# Fitting a minibinder to the helical face of TsaB

A histidine sits among the hydrophobic side chains on one face of TsaB, a bacterial tRNA-modification protein. Our 65-residue minibinder began with two helices laid across that face. The structures and effects described here came from computation and remain unverified by measurement.

Target sequence: MILTIRTDKPESEIGLFDSHTKVAYQSWYAHRQLAETIHHRISIILEDNNKTLGDISGIVVYKGPGSFTGLRIGMSVANALAYSMDVPIVAQSGADWTGKGIDALQNGQNENSITPEYGSAANITKPRK

Starting binder: YDFYREIIFKIVSGFAELLPRVSKNGNSEETKRVVRSYARAVFRDMAPDEDDEEFEAFMRALFRR

Structure prediction before any mutation:
């Protein structure tokens, strides 16, 4: 199963995919409470589909654009899950981000750790929200 | 970085509560090892300037040792 995580806006999303088939999907209004709620939502989607964390074979995370704090939290959760479970992780953007991410994982891609890459030596500290 | 400390605690605590429900039944020591691995990754991402001593203090507070 592939776990997908998208936290770019106040309404957050998670999904479970069997290859390119969406098996489960959940969204919730997580604004200001994303850190408190995301793991509970992951447990529900897994339990409702009779899955465990051990059934997850890869992670796709949406990297933006969107809320800086929301994306940071979602990426950190995804990175930590991938690291602790020793599964591959990729980051994607755009309308077909889940499909592209699943293709990348199927091709053996693993970004190992996803961070908001600013792409340049100019590192800018973002204001708090 | 104090802003992120509260967020880090919430994230790691949420995972610690999730893990027993969605993994096979392990002993508490296996659970603590997985949570520690998870927490290390969160610190590396959200608090990369924190040293090992600060990480260990966080883990002690999390598990109330």

That histidine is the target's H39. Each binder mutant was compared with the current lead, initially the starting design.

## 1. F3W/K10R/Y38A/D45E

On the binder's first helix, F3 grazed target T69 and K10 formed a salt bridge with target E36. On its second, Y38 and D45 hydrogen-bonded to target H39 and S76, respectively. The outcome was a predicted loss of binding. No reliable pose emerged, perhaps because alanine lacks Y38's ring and hydroxyl.

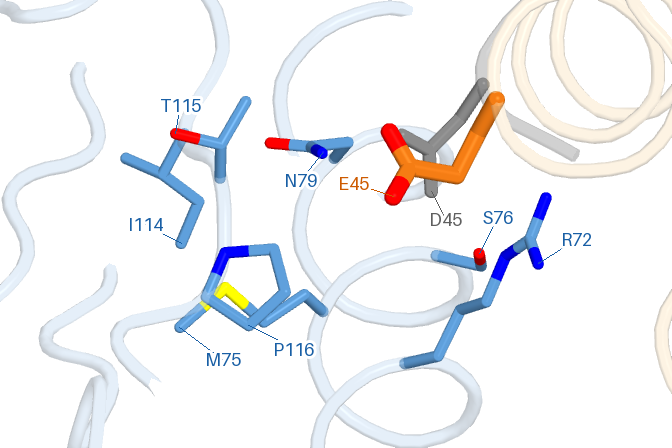
D45E near target R72, S76 and N79, with the old side chain gray, the new orange and target residues blue. These views use one predicted model apiece and draw its polar contacts as dashes; only those that persist from model to model count as bonds in the text.

## 2. F15T/S23Y/V42L/M46Q

First-helix F15 nestled against target H39, L53 and L81, while second-helix M46 met target S76. Binder S23 and V42 made only glancing contact. Once these substitutions were in, the modelled binder was a far looser partner. Its placement became uncertain, possibly because threonine could not fill the phenylalanine's space.

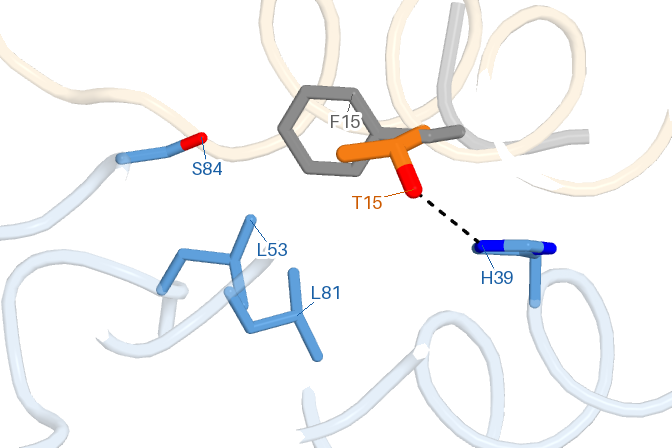
F15T beside target H39, L53 and L81.

## 3. Y4A/I11L/V22P/D45F

Binder Y4 brushed target F68, I11 and V22 made backbone hydrogen bonds with target H39 and L53, and D45 bonded to target S76. Against the current lead, predicted binding was equivalent. Proline lost V22's contacts, and binder R21 its salt bridge. F45 spread toward target M75, N79 and I114, which may have compensated.

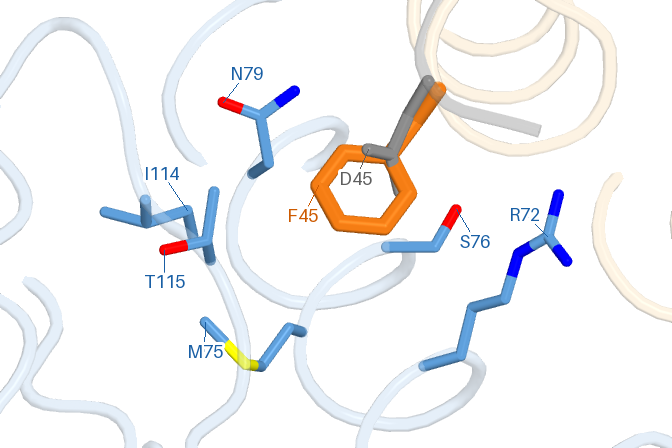
D45F among target R72, M75, S76, N79 and I114.

## 4. L19F/R44Q

Binder L19 and R44 skimmed target L53 and Y83, respectively. Predicted affinity was maintained. F19 settled against target L53 while Q44 found no lasting partner, suggesting little net value in these peripheral changes.

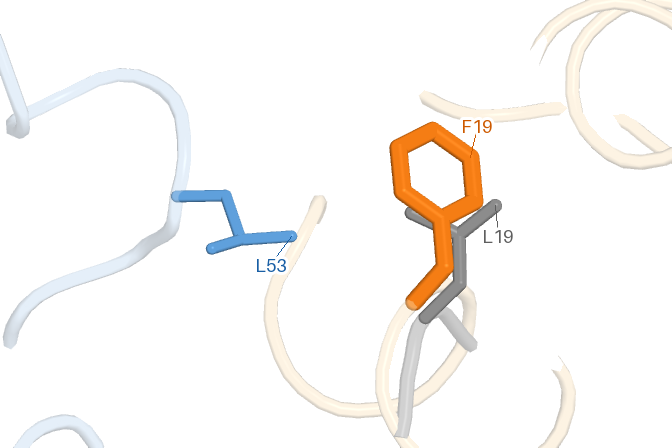
L19F next to target L53.

## 5. K10L/I11L/S37K/E50A

Binder K10 paired with target E36, I11 lay against target A35, H39 and V77, and second-helix S37 met target S84. Loop residue E50 had no steady partner. With these substitutions, predicted binding improved, making this the current lead.

Both leucines kept their predecessors' packing, though the salt bridge disappeared, and K37 hydrogen-bonded to the backbone of target Y83. Lysine's reach or the more hydrophobic first helix may have helped.

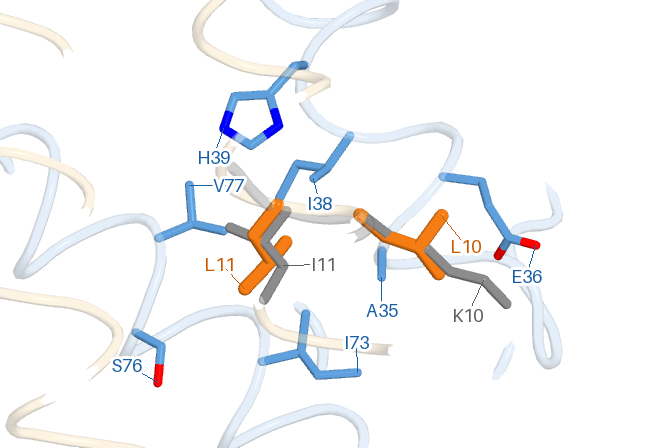
I11L and K10L near target A35, E36, H39 and V77.

## 6. S23P/Y38L

Binder loop residue S23 grazed target T52, while Y38 touched target H39, A80 and L81. The outcome was a large predicted loss of binding. L38 reached only target A80, and P23 held nothing steadily. Losing tyrosine's hydrogen bond and packing against the histidine probably hurt, though proline may also have strained the loop.

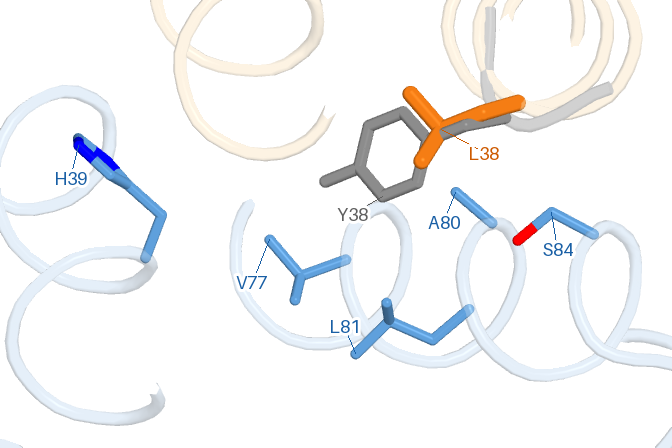
Y38L beside target H39, A80 and L81.

## 7. L11F/F15H/V22E/K37V

Binder L11 and F15 flanked target H39, while V22 and K37 bonded to the target backbone at L53 and Y83. So altered, the binder was predicted to be a much looser partner. The pose shifted: F11 reached further across the target, but H15, E22 and V37 largely let go. Polar replacements likely suited the hydrophobic patch around target L53 poorly.

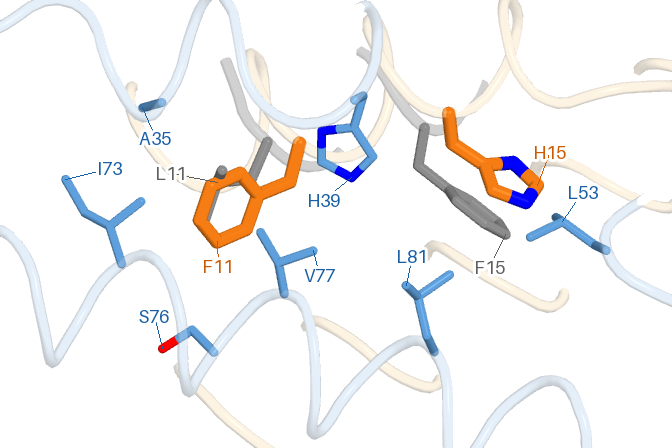
L11F and F15H among target H39, L53, I73 and V77.

## 8. L19I/K37V/A41W/M46I

Binder L19 brushed target L53, K37 and A41 rested on target Y83, and M46 met target S76. Compared with the current lead, predicted binding was worse. V37 could not make lysine's hydrogen bond, and binder F15 slipped off target L53, either of which might have mattered. Bulky W41 gained no new partners.

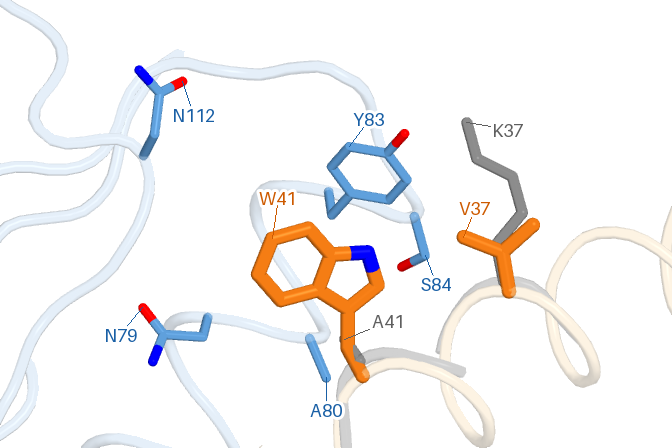
A41W and K37V near target A80, Y83 and S84.

## 9. L10Q/F15P/L18I/L19E

Along the first helix, L10 touched target A35 and E36, F15 and L18 shared target H39, and L19 skimmed target L53. Predicted affinity worsened sharply. No dependable pose remained, plausibly because proline both removed the aromatic ring and disrupted the helix.

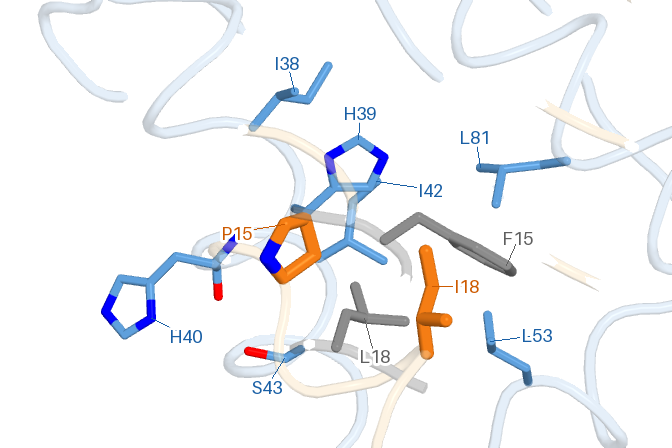
L18I and F15P, laid onto the earlier design's pose, near target H39, I42, L53 and L81.

## 10. F15D/M46K

Binder F15 occupied the patch by target L53 and L81, and M46 leaned on target S76. With both made charged, modelled binding weakened greatly. The binder found no convincing position. Burying aspartate among leucines is likely costly, and target R72 may have repelled the lysine.

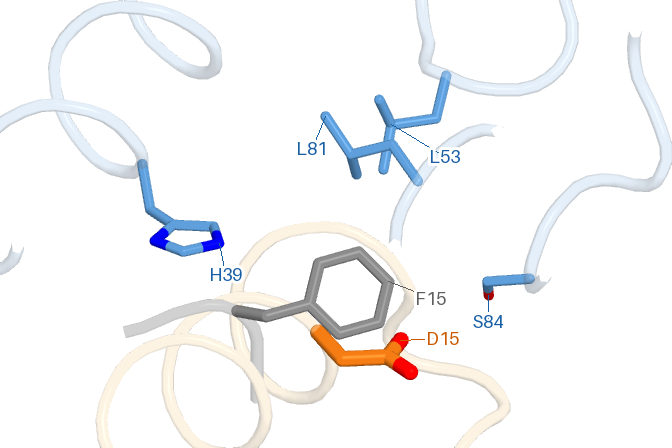
F15D beside target H39, L53 and L81.

## 11. L10I/R40N

Binder L10 covered target A35 and E36, while second-helix R40 had no regular contact. The outcome was no real change in predicted binding. I10 kept the same neighbours and N40 just reached target Y83, suggesting that either hydrophobic isomer serves at binder position 10.

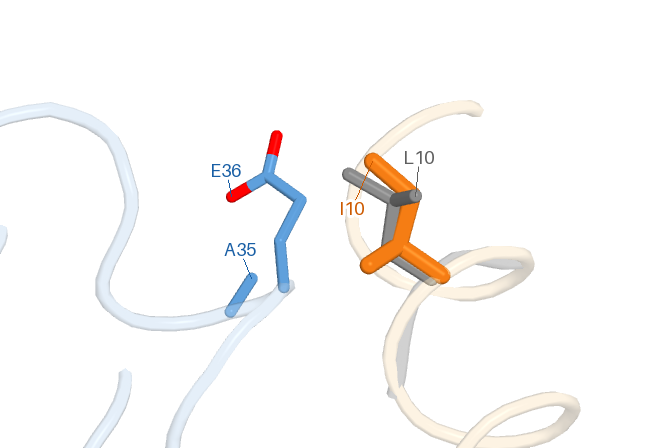
L10I next to target A35 and E36.

## 12. Y4K/V22L/R44Y/D45V

Binder Y4 grazed target R72, D45 made a backbone hydrogen bond with it, and R44 was unengaged. V22 sat among target S43, L46, E47 and L53. Carrying these substitutions, the modelled binder was an essentially unchanged partner. L22 preserved valine's contacts, while Y44 met target I124 and V45 target S76. Packing lost by binder F15 and R21 may have offset those additions.

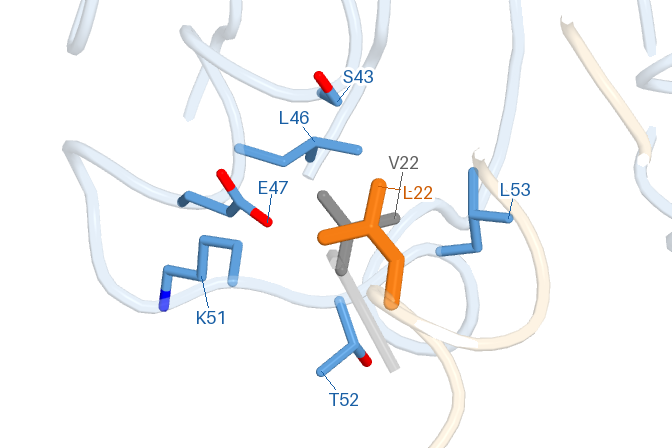
V22L among target S43, L46, E47 and L53.

## 13. S13K/D45F

First-helix S13 had no steady partner, and binder D45 had its backbone bond with target R72. Set against the current lead, predicted binding came out level. F45 kept that bond and added packing that included target M75, I114 and P116. The contacts do not explain why this brought no gain.

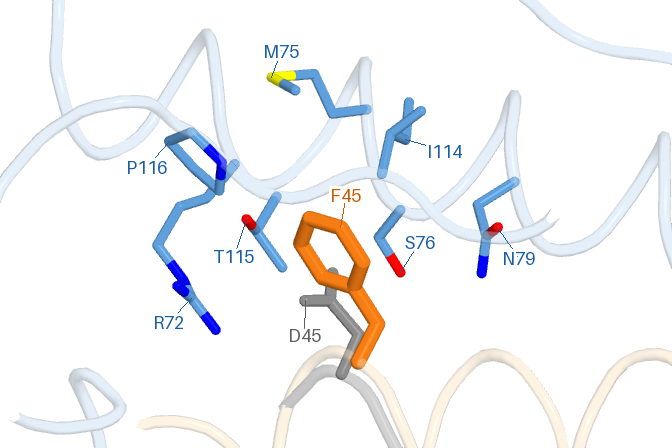
D45F near target R72, M75, I114 and P116.

## 14. L18N/Y38L

Binder L18 lay across target H39, I42, S43 and L53, and Y38 hydrogen-bonded to the same histidine. Computed affinity fell steeply. N18 retained only target S43, and L38 only target A80. Both had left the histidine, a likely cause that echoed mutant 6.

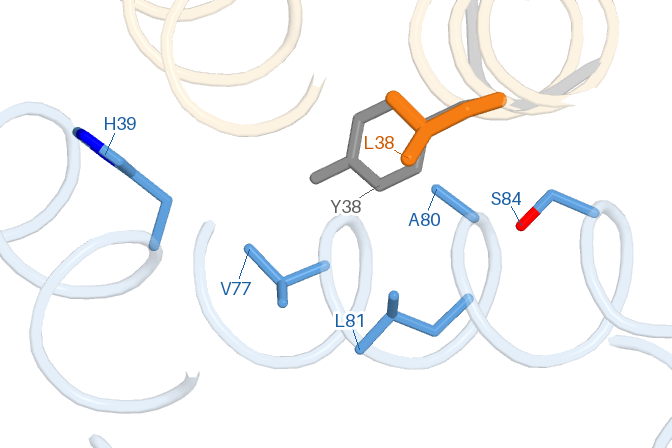
Y38L near target H39, V77, A80 and L81.

## 15. Y4E/M46F

Binder Y4 skimmed target R72, and M46 rested on target S76. With this pair, predicted binding improved, and the mutant became the current lead. F46 covered target R72, I73 and S76, while E4 still only brushed the arginine. The broad ring plausibly filled this surface better, although glutamate's negative charge may have contributed.

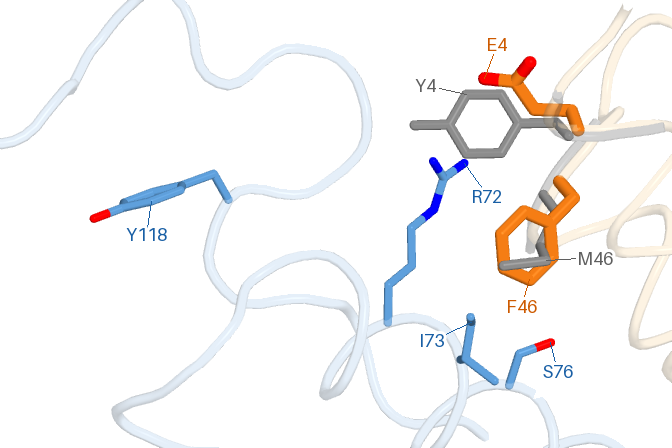
M46F and Y4E beside target R72, I73 and S76.

## 16. F3Y/V22A/Y38M/F46I

Binder F3 touched target T69, V22 and Y38 bonded to target L53 and H39, and F46 reached target I73. The outcome was a large drop in predicted binding. Y3 loosened, A22 kept only target L53, M38 lost the histidine bond, and I46 left target I73. Several losses probably added up.

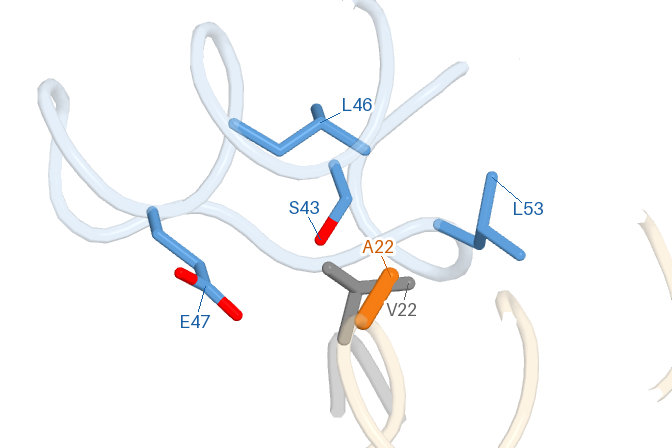
V22A among target S43, L46, E47 and L53.

## 17. E6R/N27G/A41V/V42A

Binder E6 and loop residue N27 had no lasting contacts. A41 touched target A80 and Y83, and V42 grazed target S76 and A80. Rebuilt this way, the binder was predicted to be about as tight a partner. R6 formed a salt bridge with target E36 and V41 reached target N79, but binder D45 lost a hydrogen bond to that asparagine, perhaps cancelling the gains.

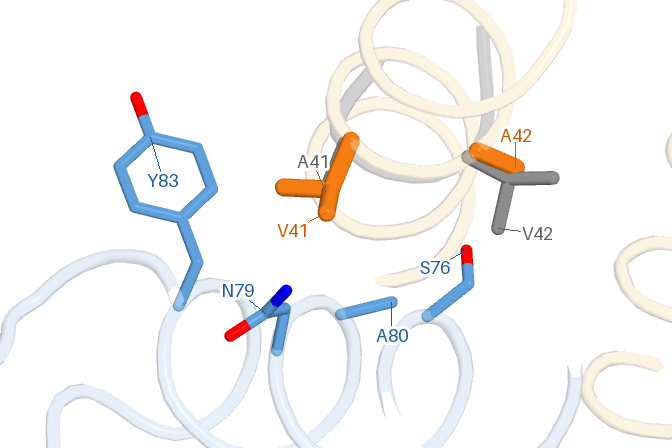
A41V and V42A near target S76, N79, A80 and Y83.

## 18. Y1D/S23G/A41V/D52E

Binder A41 again sat by target A80 and Y83, and S23 brushed target T52. Terminal Y1 and third-helix D52 had no steady partners. Relative to the current lead, predicted binding was better, and these substitutions were kept.

V41 added target N79, G23 skimmed target T52 and L53, and binder L11 gained target I73. Closer packing may have helped, but A41V also appeared in the neutral mutant 17, so it cannot take the credit alone.

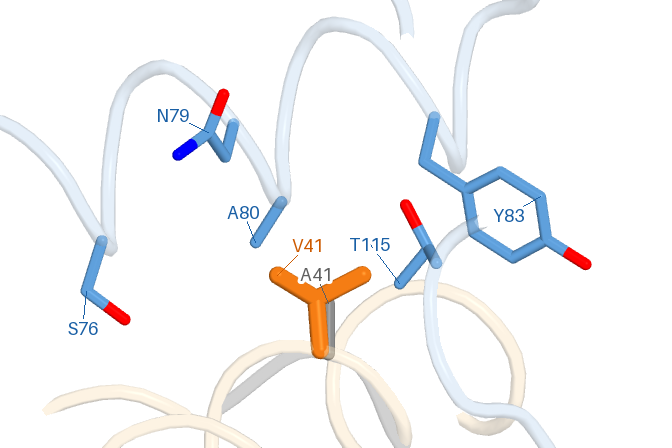
A41V near target N79, A80 and Y83, with the old binder laid onto the new pose.

## What TsaB wants from a binder

Mutant 18 was the best design overall, with predicted binding far better than the start. It carried Y1D/Y4E/K10L/I11L/S23G/S37K/A41V/M46F/E50A/D52E, and its interface was modelled with confidence.

Final binder: DDFEREIIFLLVSGFAELLPRVGKNGNSEETKRVVRKYARVVFRDFAPDADEEEFEAFMRALFRR

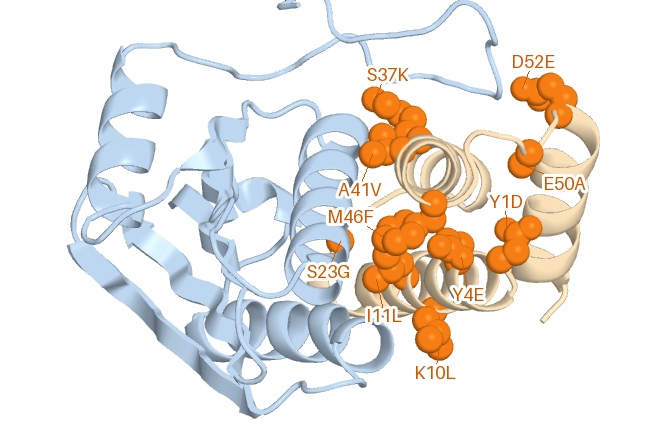
The final complex, with the target pale blue, the binder pale orange and side chains that differ from the start as orange spheres.

The predictions favor surrounding target H39 with hydrophobic binder residues L11, F15 and L18, plus a hydrogen bond from Y38. Every mutant replacing F15 or Y38 fared worse, although each carried other substitutions too.

Along the second helix, they favor lysine at 37 to reach the backbone of target Y83, a small hydrophobic side chain at 41, and phenylalanine at 46 against target R72 and I73. At the edges of the final model, binder E4 and R21 formed salt bridges with target R72 and E47.

Binder position 10 accepted leucine or isoleucine, and 22 kept its contacts as valine or leucine. Extra packing at 19 or 45 brought no evident benefit. Above all, the predictions argue against polar residues or proline at 15, and against trading the tyrosine at 38 for a nonaromatic side chain.